# Mutating a minibinder against FlhA

The binder covers a mostly helical surface of FlhA, a flagellar biosynthesis protein from Enterobacterales, where a hydrophobic patch is bordered by charged side chains, chiefly arginines.

Target sequence: MQVMSLDPTLERLLTQAVAGGSENTSFEPGLADTLIRETAVAAGRQESLGLPAVLLVPGSLRLLLSRFLRRTIPQLKVLSHNEVPEARIIKVTSIIGGRT

Starting binder, 76 residues: HRLAGGLTPEEVRRYARGEERPPREALKAAAREQYERVRERSSEEVERAFEANIESDDPNDIATLVLMIMILYGLN

Modelled complex:
Amino acid sequence: MQVMSLDPTLERLLTQAVAGGSENTSFEPGLADTLIRETAVAAGRQESLGLPAVLLVPGSLRLLLSRFLRRTIPQLKVLSHNEVPEARIIKVTSIIGGRT
Amino acid sequence: HRLAGGLTPEEVRRYARGEERPPREALKAAAREQYERVRERSSEEVERAFEANIESDDPNDIATLVLMIMILYGLN
Repeated sequence: MQVMSLDPTLERLLTQAVAGGSENTSFEPGLADTLIRETAVAAGRQESLGLPAVLLVPGSLRLLLSRFLRRTIPQLKVLSHNEVPEARIIKVTSIIGGRT
Repeated sequence: HRLAGGLTPEEVRRYARGEERPPREALKAAAREQYERVRERSSEEVERAFEANIESDDPNDIATLVLMIMILYGLN
């Protein structure tokens, strides 16, 4: 099963911000651009290969990211880690926000 | 601190998670305020995300829009 994932730093920032316990975090300029643009490019690549475009995220982020991205990237499916059977082999083909 | 529409960031987080029945018009006011703060630095992709979500029939989508703009641009 080929998936996209979030860069660990971006994932941690989003998780903390959603929880409301984030004090002060280092935000990088262009995170929104990175999230939307890189995810759209990776989803388009999967679609061109005839493969499903799947973004795998922690359960705390699944609904938030699905709602944020679904209208601009309609082919994207956002799944949480606990929605994938543990026997399934996961191949991460893109790390969103990990480039540069 | 309160956003446009009288909402707090904590209330927005609860609405984005679907925990409460969100006030659609207050959320739209907050979303417009936050987008205006970042409009000059936002990309075409962010503008499309804003426009795609601001008139959503599901007010939780609007709460999500407010929260994501605040998170991704480091706003209060």

Every structure and binding outcome here comes from computation, not measurement. Each candidate is compared with the template, the best design so far. Mutations are always in the binder, and FlhA residues are labelled as the target's.

## Candidate 1: S56E, T64A

Loop residue S56 hydrogen-bonds to target R71, while T64, in helix 4, rests against target L64, R67 and F68. In silico, the pair should not appreciably alter affinity. E56 forms a salt bridge with target R71, and A64 retains only target R67, so gains and losses may cancel. The template stays.

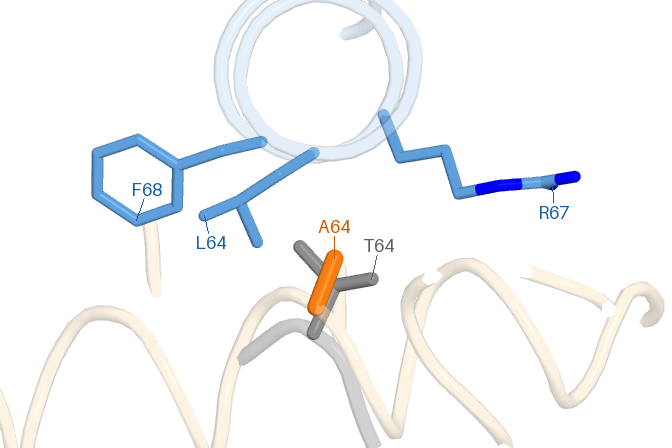
T64A beside target L64, R67 and F68, with the old side chain gray, the new one orange and target residues blue. The close-ups each come from a single predicted structure, whose polar contacts are dashed; the text follows the consensus of the predictions, so the two can differ.

## Candidate 2: V46Y, I71L

V46 in helix 3 touches target A32, and I71 in helix 4 touches target A17 and F27. With these mutations, predicted association deteriorates. No reliable pose emerges; tyrosine may be too large, or leucine the wrong shape.

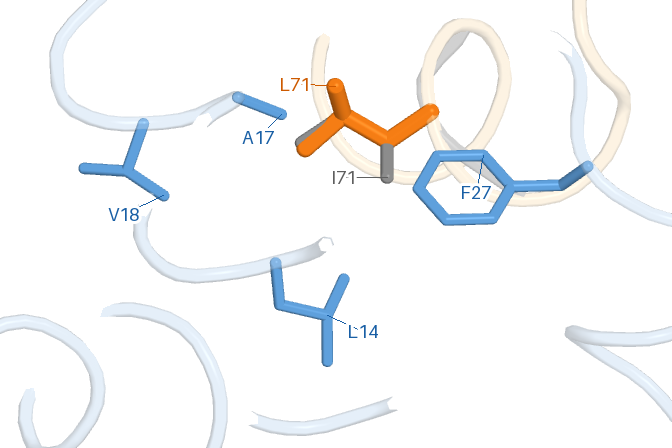
I71L with target L14, A17, V18 and F27.

## Candidate 3: A63D

A63, in helix 4, has no lasting target contact. The A63D variant shows greatly reduced predicted binding and cannot be placed with confidence. Contacts do not explain this, though aspartate favors helices less than alanine and could unsettle the fold.

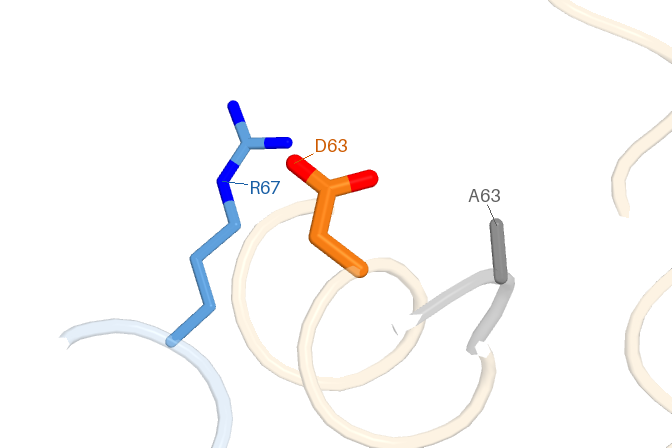
A63D laid onto the template's pose, with target R67.

## Candidate 4: N53W

N53, in helix 3, grazes target R67, F68 and R71. Modelled engagement by the N53W variant wanes. Its pose is uncertain, perhaps because the large indole ring is hard to accommodate here.

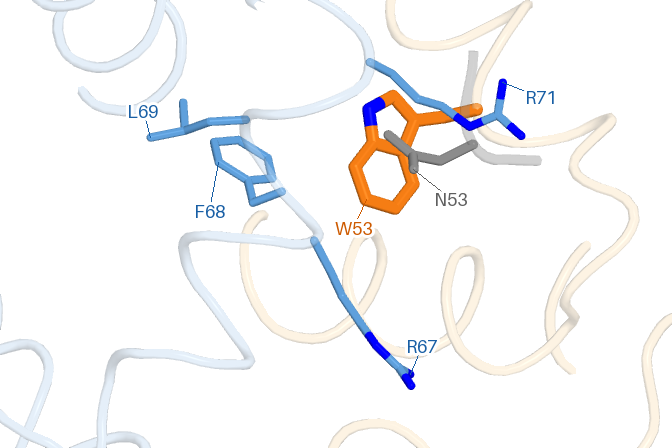
N53W with target R67, F68, L69 and R71.

## Candidate 5: R13Q, T64A

R13, in helix 1, hydrogen-bonds to the backbone of target A17 and touches target G20. T64 lies against target L64, R67 and F68. In silico, these mutations should raise affinity, and this candidate becomes the template.

Q13 bonds to the backbone of both target A17 and V18, while binder R17 loses its bond to the latter. Beside the smaller A64, binder D58 and D61 gain salt bridges to target R67, and N53 bonds to the backbone of target F68. Glutamine may suit the exposed backbone, and alanine may make room for polar contacts, but neither is tested alone.

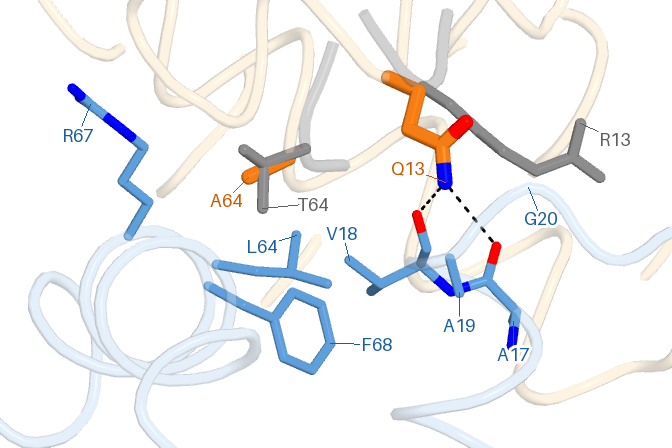
R13Q and T64A with target A17, V18, A19, G20, L64, R67 and F68.

## Candidate 6: A16L, N60Y, M68I, L72I

The A16 backbone bonds to target R67, which N60 also touches. In helix 4, M68 meets target L64, L65 and F68, and L72 meets target L31, A32, L35 and F68. With these mutations, predicted association deteriorates sharply, leaving no dependable pose. Beta-branched isoleucines might fit the hydrophobic patch poorly, though either other mutation could be responsible.

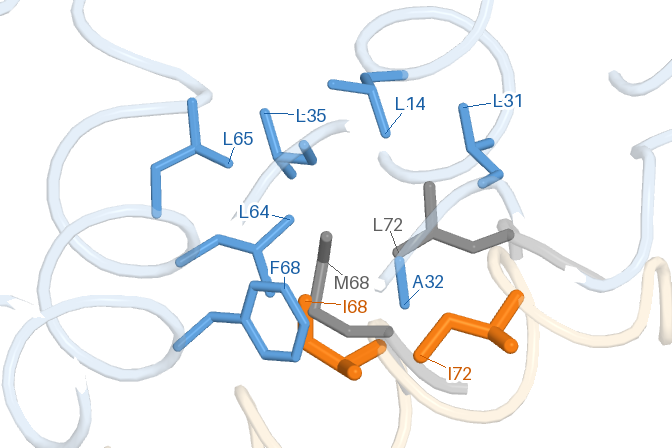
L72I and M68I with target L14, L31, A32, L35, L64, L65 and F68.

## Candidate 7: Q13R, V46A, N60E, V66I

Q13 bonds to the backbone of target A17 and V18, V46 touches target A32, and N60 touches target R67. V66 has no stable target contact. The variant shows reduced binding in the model.

R13 gives up target V18, A46 only brushes target D33 and I36, and I66 still makes no steady contact. E60 touches target R67 without a salt bridge, while D58 and D61 lose theirs to that arginine. These losses plausibly add up.

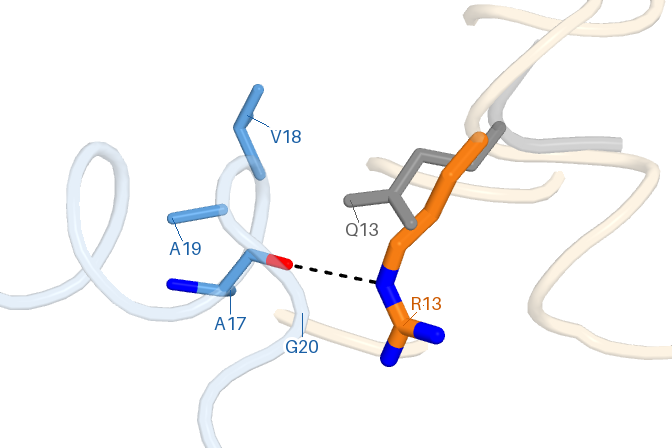
Q13R with target A17, V18, A19 and G20.

## Candidate 8: S43W, N60Y

Loop residue S43 hydrogen-bonds to target D33, and N60 lies against target R67. Predicted engagement by this variant falls steeply, with no trustworthy pose. Tryptophan removes the hydroxyl that suits an aspartate partner, and either ring could crowd the interface.

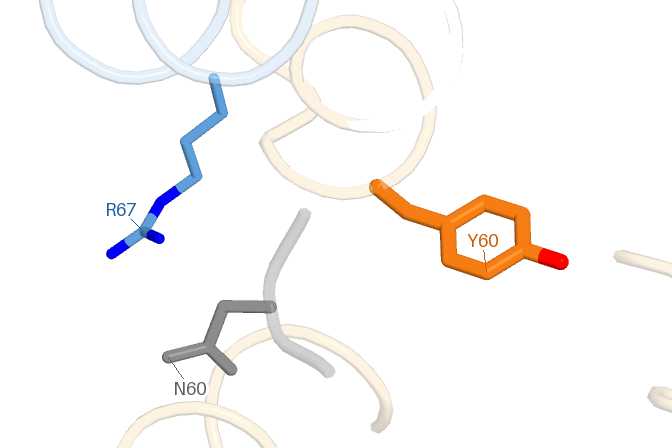
N60Y laid onto the template's pose, with target R67.

## Candidate 9: D57Q, D61Q, A64M, L65W

D57 pairs with target R71, and D61 with target R67, R70 and R71. A64 touches target R67, and L65 touches target F68. In silico, the set should greatly lower affinity. The pose is unresolved; neutralizing acids that face arginines probably hurts, as may the added bulk.

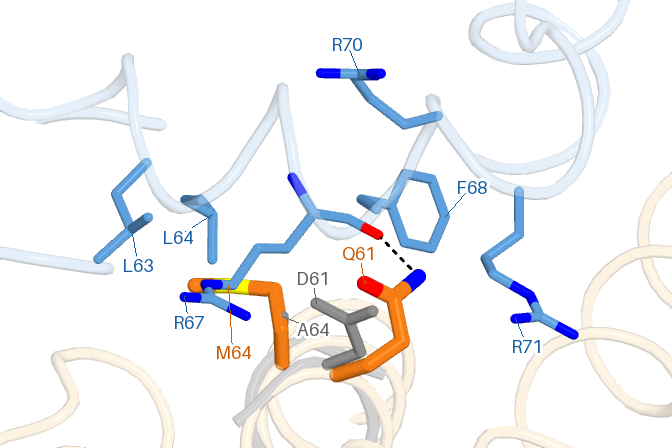
D61Q and A64M with target L63, L64, R67, F68, R70 and R71.

## Candidate 10: G74H

G74, just beyond helix 4, skims target F27. With G74H, computed association seems to deteriorate. H74 now lies against target F27, and binder A52 regains target R71, so the contacts do not account for the decline. Glycine's backbone freedom may matter at this helix end.

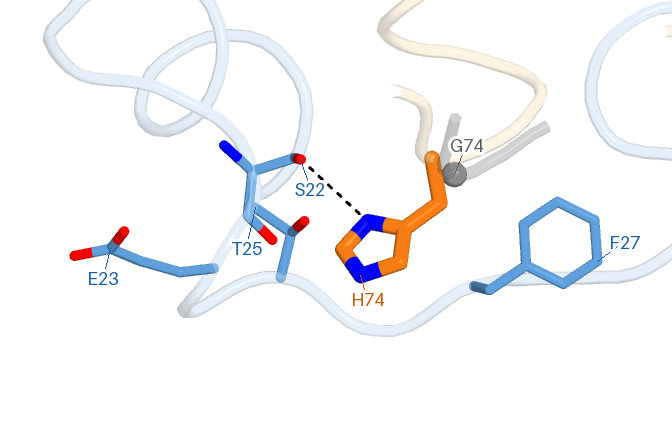
G74H with target S22, E23, T25 and F27.

## Candidate 11: R17K, N53D, L65G, Y73H

R17 grazes target L63, N53 bonds to the backbone of target F68, L65 touches that same residue, and Y73 touches target A32. The variant shows much weaker predicted binding and no settled pose. Aspartate lacks asparagine's side-chain hydrogen-bond donor, and glycine may loosen helix 4, but their effects cannot be separated.

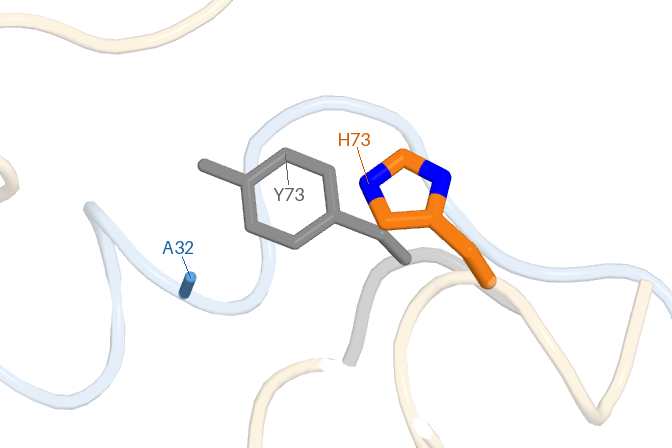
Y73H laid onto the template's pose, with target A32.

## Candidate 12: A16V, S43D, N53Y, A64K

A16, S43 and N53 hydrogen-bond to target R67, D33 and F68 respectively, and A64 touches target R67. Modelled engagement wanes severely, and placement is unreliable. Repulsion is a plausible cause, since D43 would face an acid and K64 an arginine.

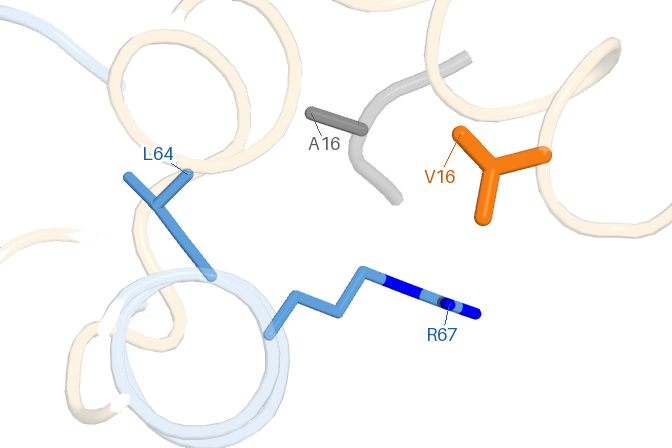
A16V laid onto the template's pose, with target L64 and R67.

## Candidate 13: A49Y, L72M

A49, in helix 3, brushes target I36 and T72, while L72 sits against target L31, A32, L35 and F68. In silico, the pair should lower affinity substantially. No convincing pose results; tyrosine may overfill the gap, or flexible methionine may fit less snugly than leucine.

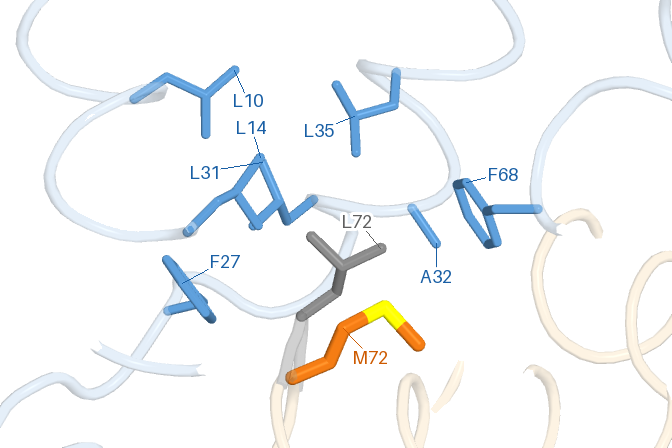
L72M with target L10, L14, F27, L31, A32, L35 and F68.

## Candidate 14: E45A, R48N, N53R, L72I

E45 touches target I36, R48 grazes target T72, N53 bonds to the backbone of target F68, and L72 occupies the hydrophobic patch. With these mutations, predicted association deteriorates markedly, and the pose is in doubt. R53 would bring positive charge near the target's arginines, one of several possible causes.

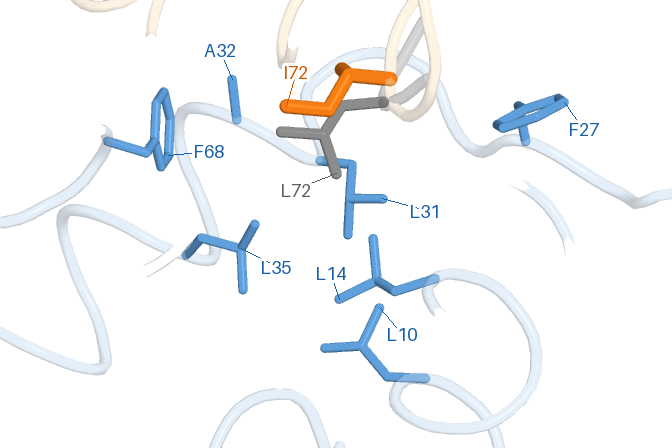
L72I with target L10, L14, F27, L31, A32, L35 and F68.

## Candidate 15: E45L

E45, in helix 3, rests on target I36. The E45L variant shows improved predicted binding and becomes the template. L45 contacts target I36 and R37. Leucine probably suits the isoleucine and the arginine's aliphatic stem better than a charged glutamate does.

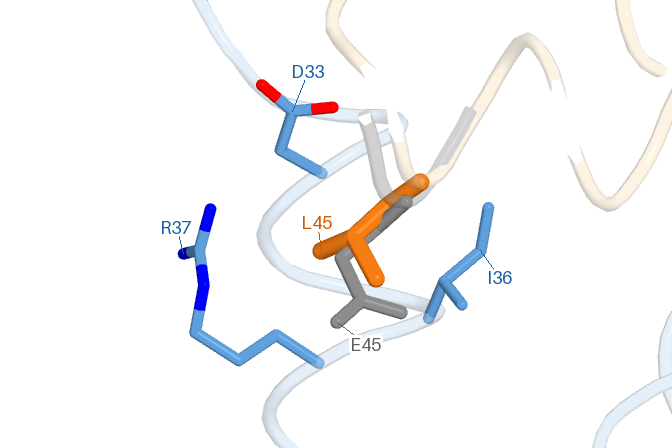
E45L with target D33, I36 and R37.

## Candidate 16: N53W, G74H

N53 bonds to the backbone of target F68, and G74 lightly touches target N24. Computed engagement by this variant wanes.

The binder shifts: W53 leans on target F68, and H74 meets target T25 and F27, with a backbone bond to the latter. Q13 loses its bond to target V18, and A16 its bond to target R67. The new contacts seem not to repay these losses.

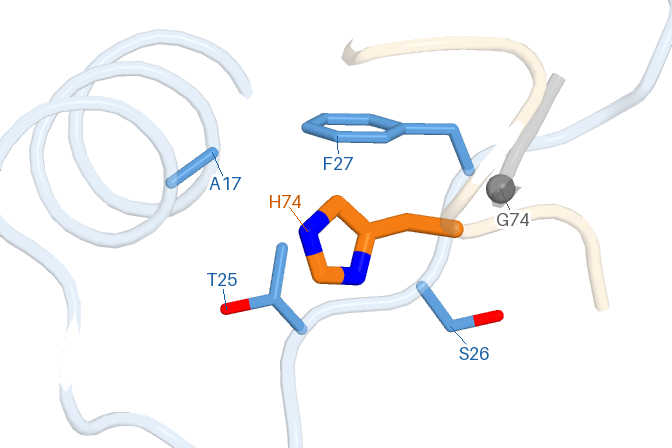
G74H with target A17, T25, S26 and F27.

## Candidate 17: A16L, R48K, A49V, Y73Q

The A16 backbone bonds to target R67, R48 grazes target T72, A49 touches target F68, and Y73 touches target A32. In silico, the set should lower affinity considerably.

L16 trades its bond for contact with target L63 and L64, and V49 meets target I36, F68 and T72. K48 and Q73 keep their predecessors' partners. However, L65 and L72 lose target F68, and L72 also loses target L35, suggesting that added bulk lifts helix 4 from the patch.

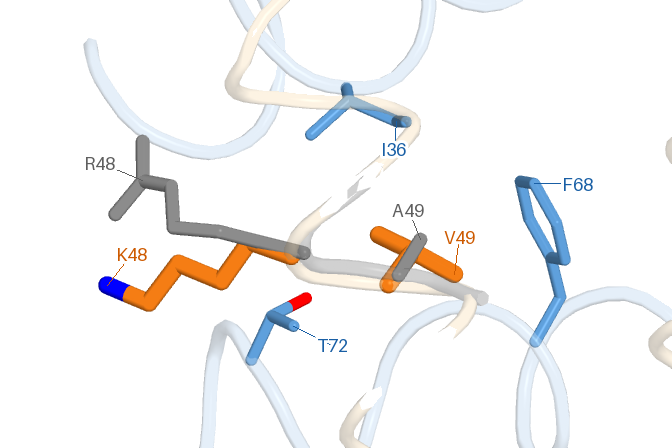
A49V and R48K with target I36, F68 and T72.

## Candidate 18: L45Y, D61E, L67F, M70L

L45 touches target I36 and R37, and D61 pairs with target R67, R70 and R71. In helix 4, L67 touches target L64, while M70 has no persistent target contact. With these mutations, predicted association improves, and they are carried forward.

Y45 keeps leucine's partners, F67 adds target V18, and L70 still lacks steady contact. E61 lies along the same arginines, with salt bridges to target R70 and R71. Target R67 loses its bridge to binder D58 but gains bonds to the backbone of binder Y15 and G18. Broader packing and this backbone anchoring may explain the gain, though no single mutation can be credited.

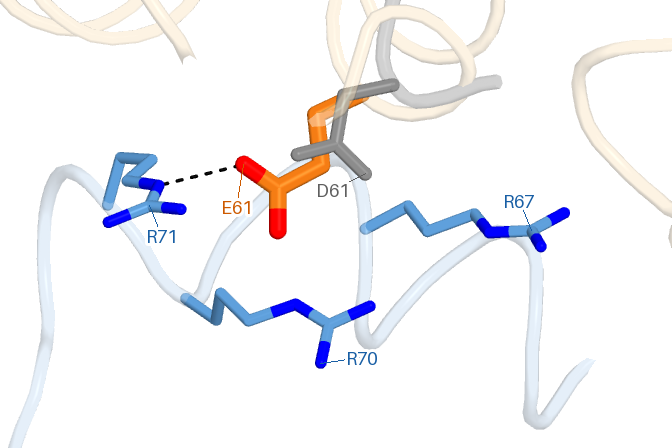
D61E with target R67, R70 and R71.

## The final design

Candidate 18 is the best overall, with a confidently modelled interface and far better predicted binding than the start. It carries R13Q, E45Y, D61E, T64A, L67F and M70L.

Final binder: HRLAGGLTPEEVQRYARGEERPPREALKAAAREQYERVRERSSEYVERAFEANIESDDPNEIAALVFMILILYGLN

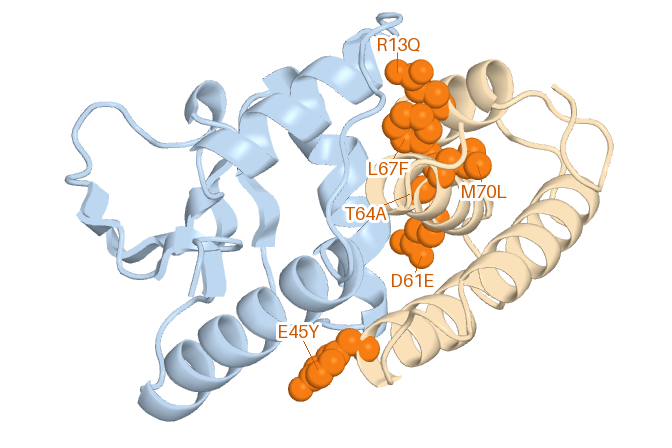
The final complex, with the target pale blue, the binder pale orange and side chains that differ from the start as orange spheres.

## What the target wants

The predictions favor a hydrophobic face on binder helix 4, with F67, M68, I71 and L72 covering target L14, A17, V18, L31, A32, L64, L65 and F68. Binder position 45 does better with leucine than glutamate against target I36 and R37, and also accommodates tyrosine.

Around that core, they favor acids at binder 57 and 61 facing target R70 and R71, and small alanines at 16 and 64 beside target R67. Binder Q13 and N53 supply amides for the target's backbone, and S43 a hydroxyl for target D33.

The single mutations to avoid are A63D, N53W and G74H. Evidence from combined mutations is less specific, but argues against replacing binder L72, enlarging A16 or A49, putting tyrosine at 60, or facing the target's charges with like charges.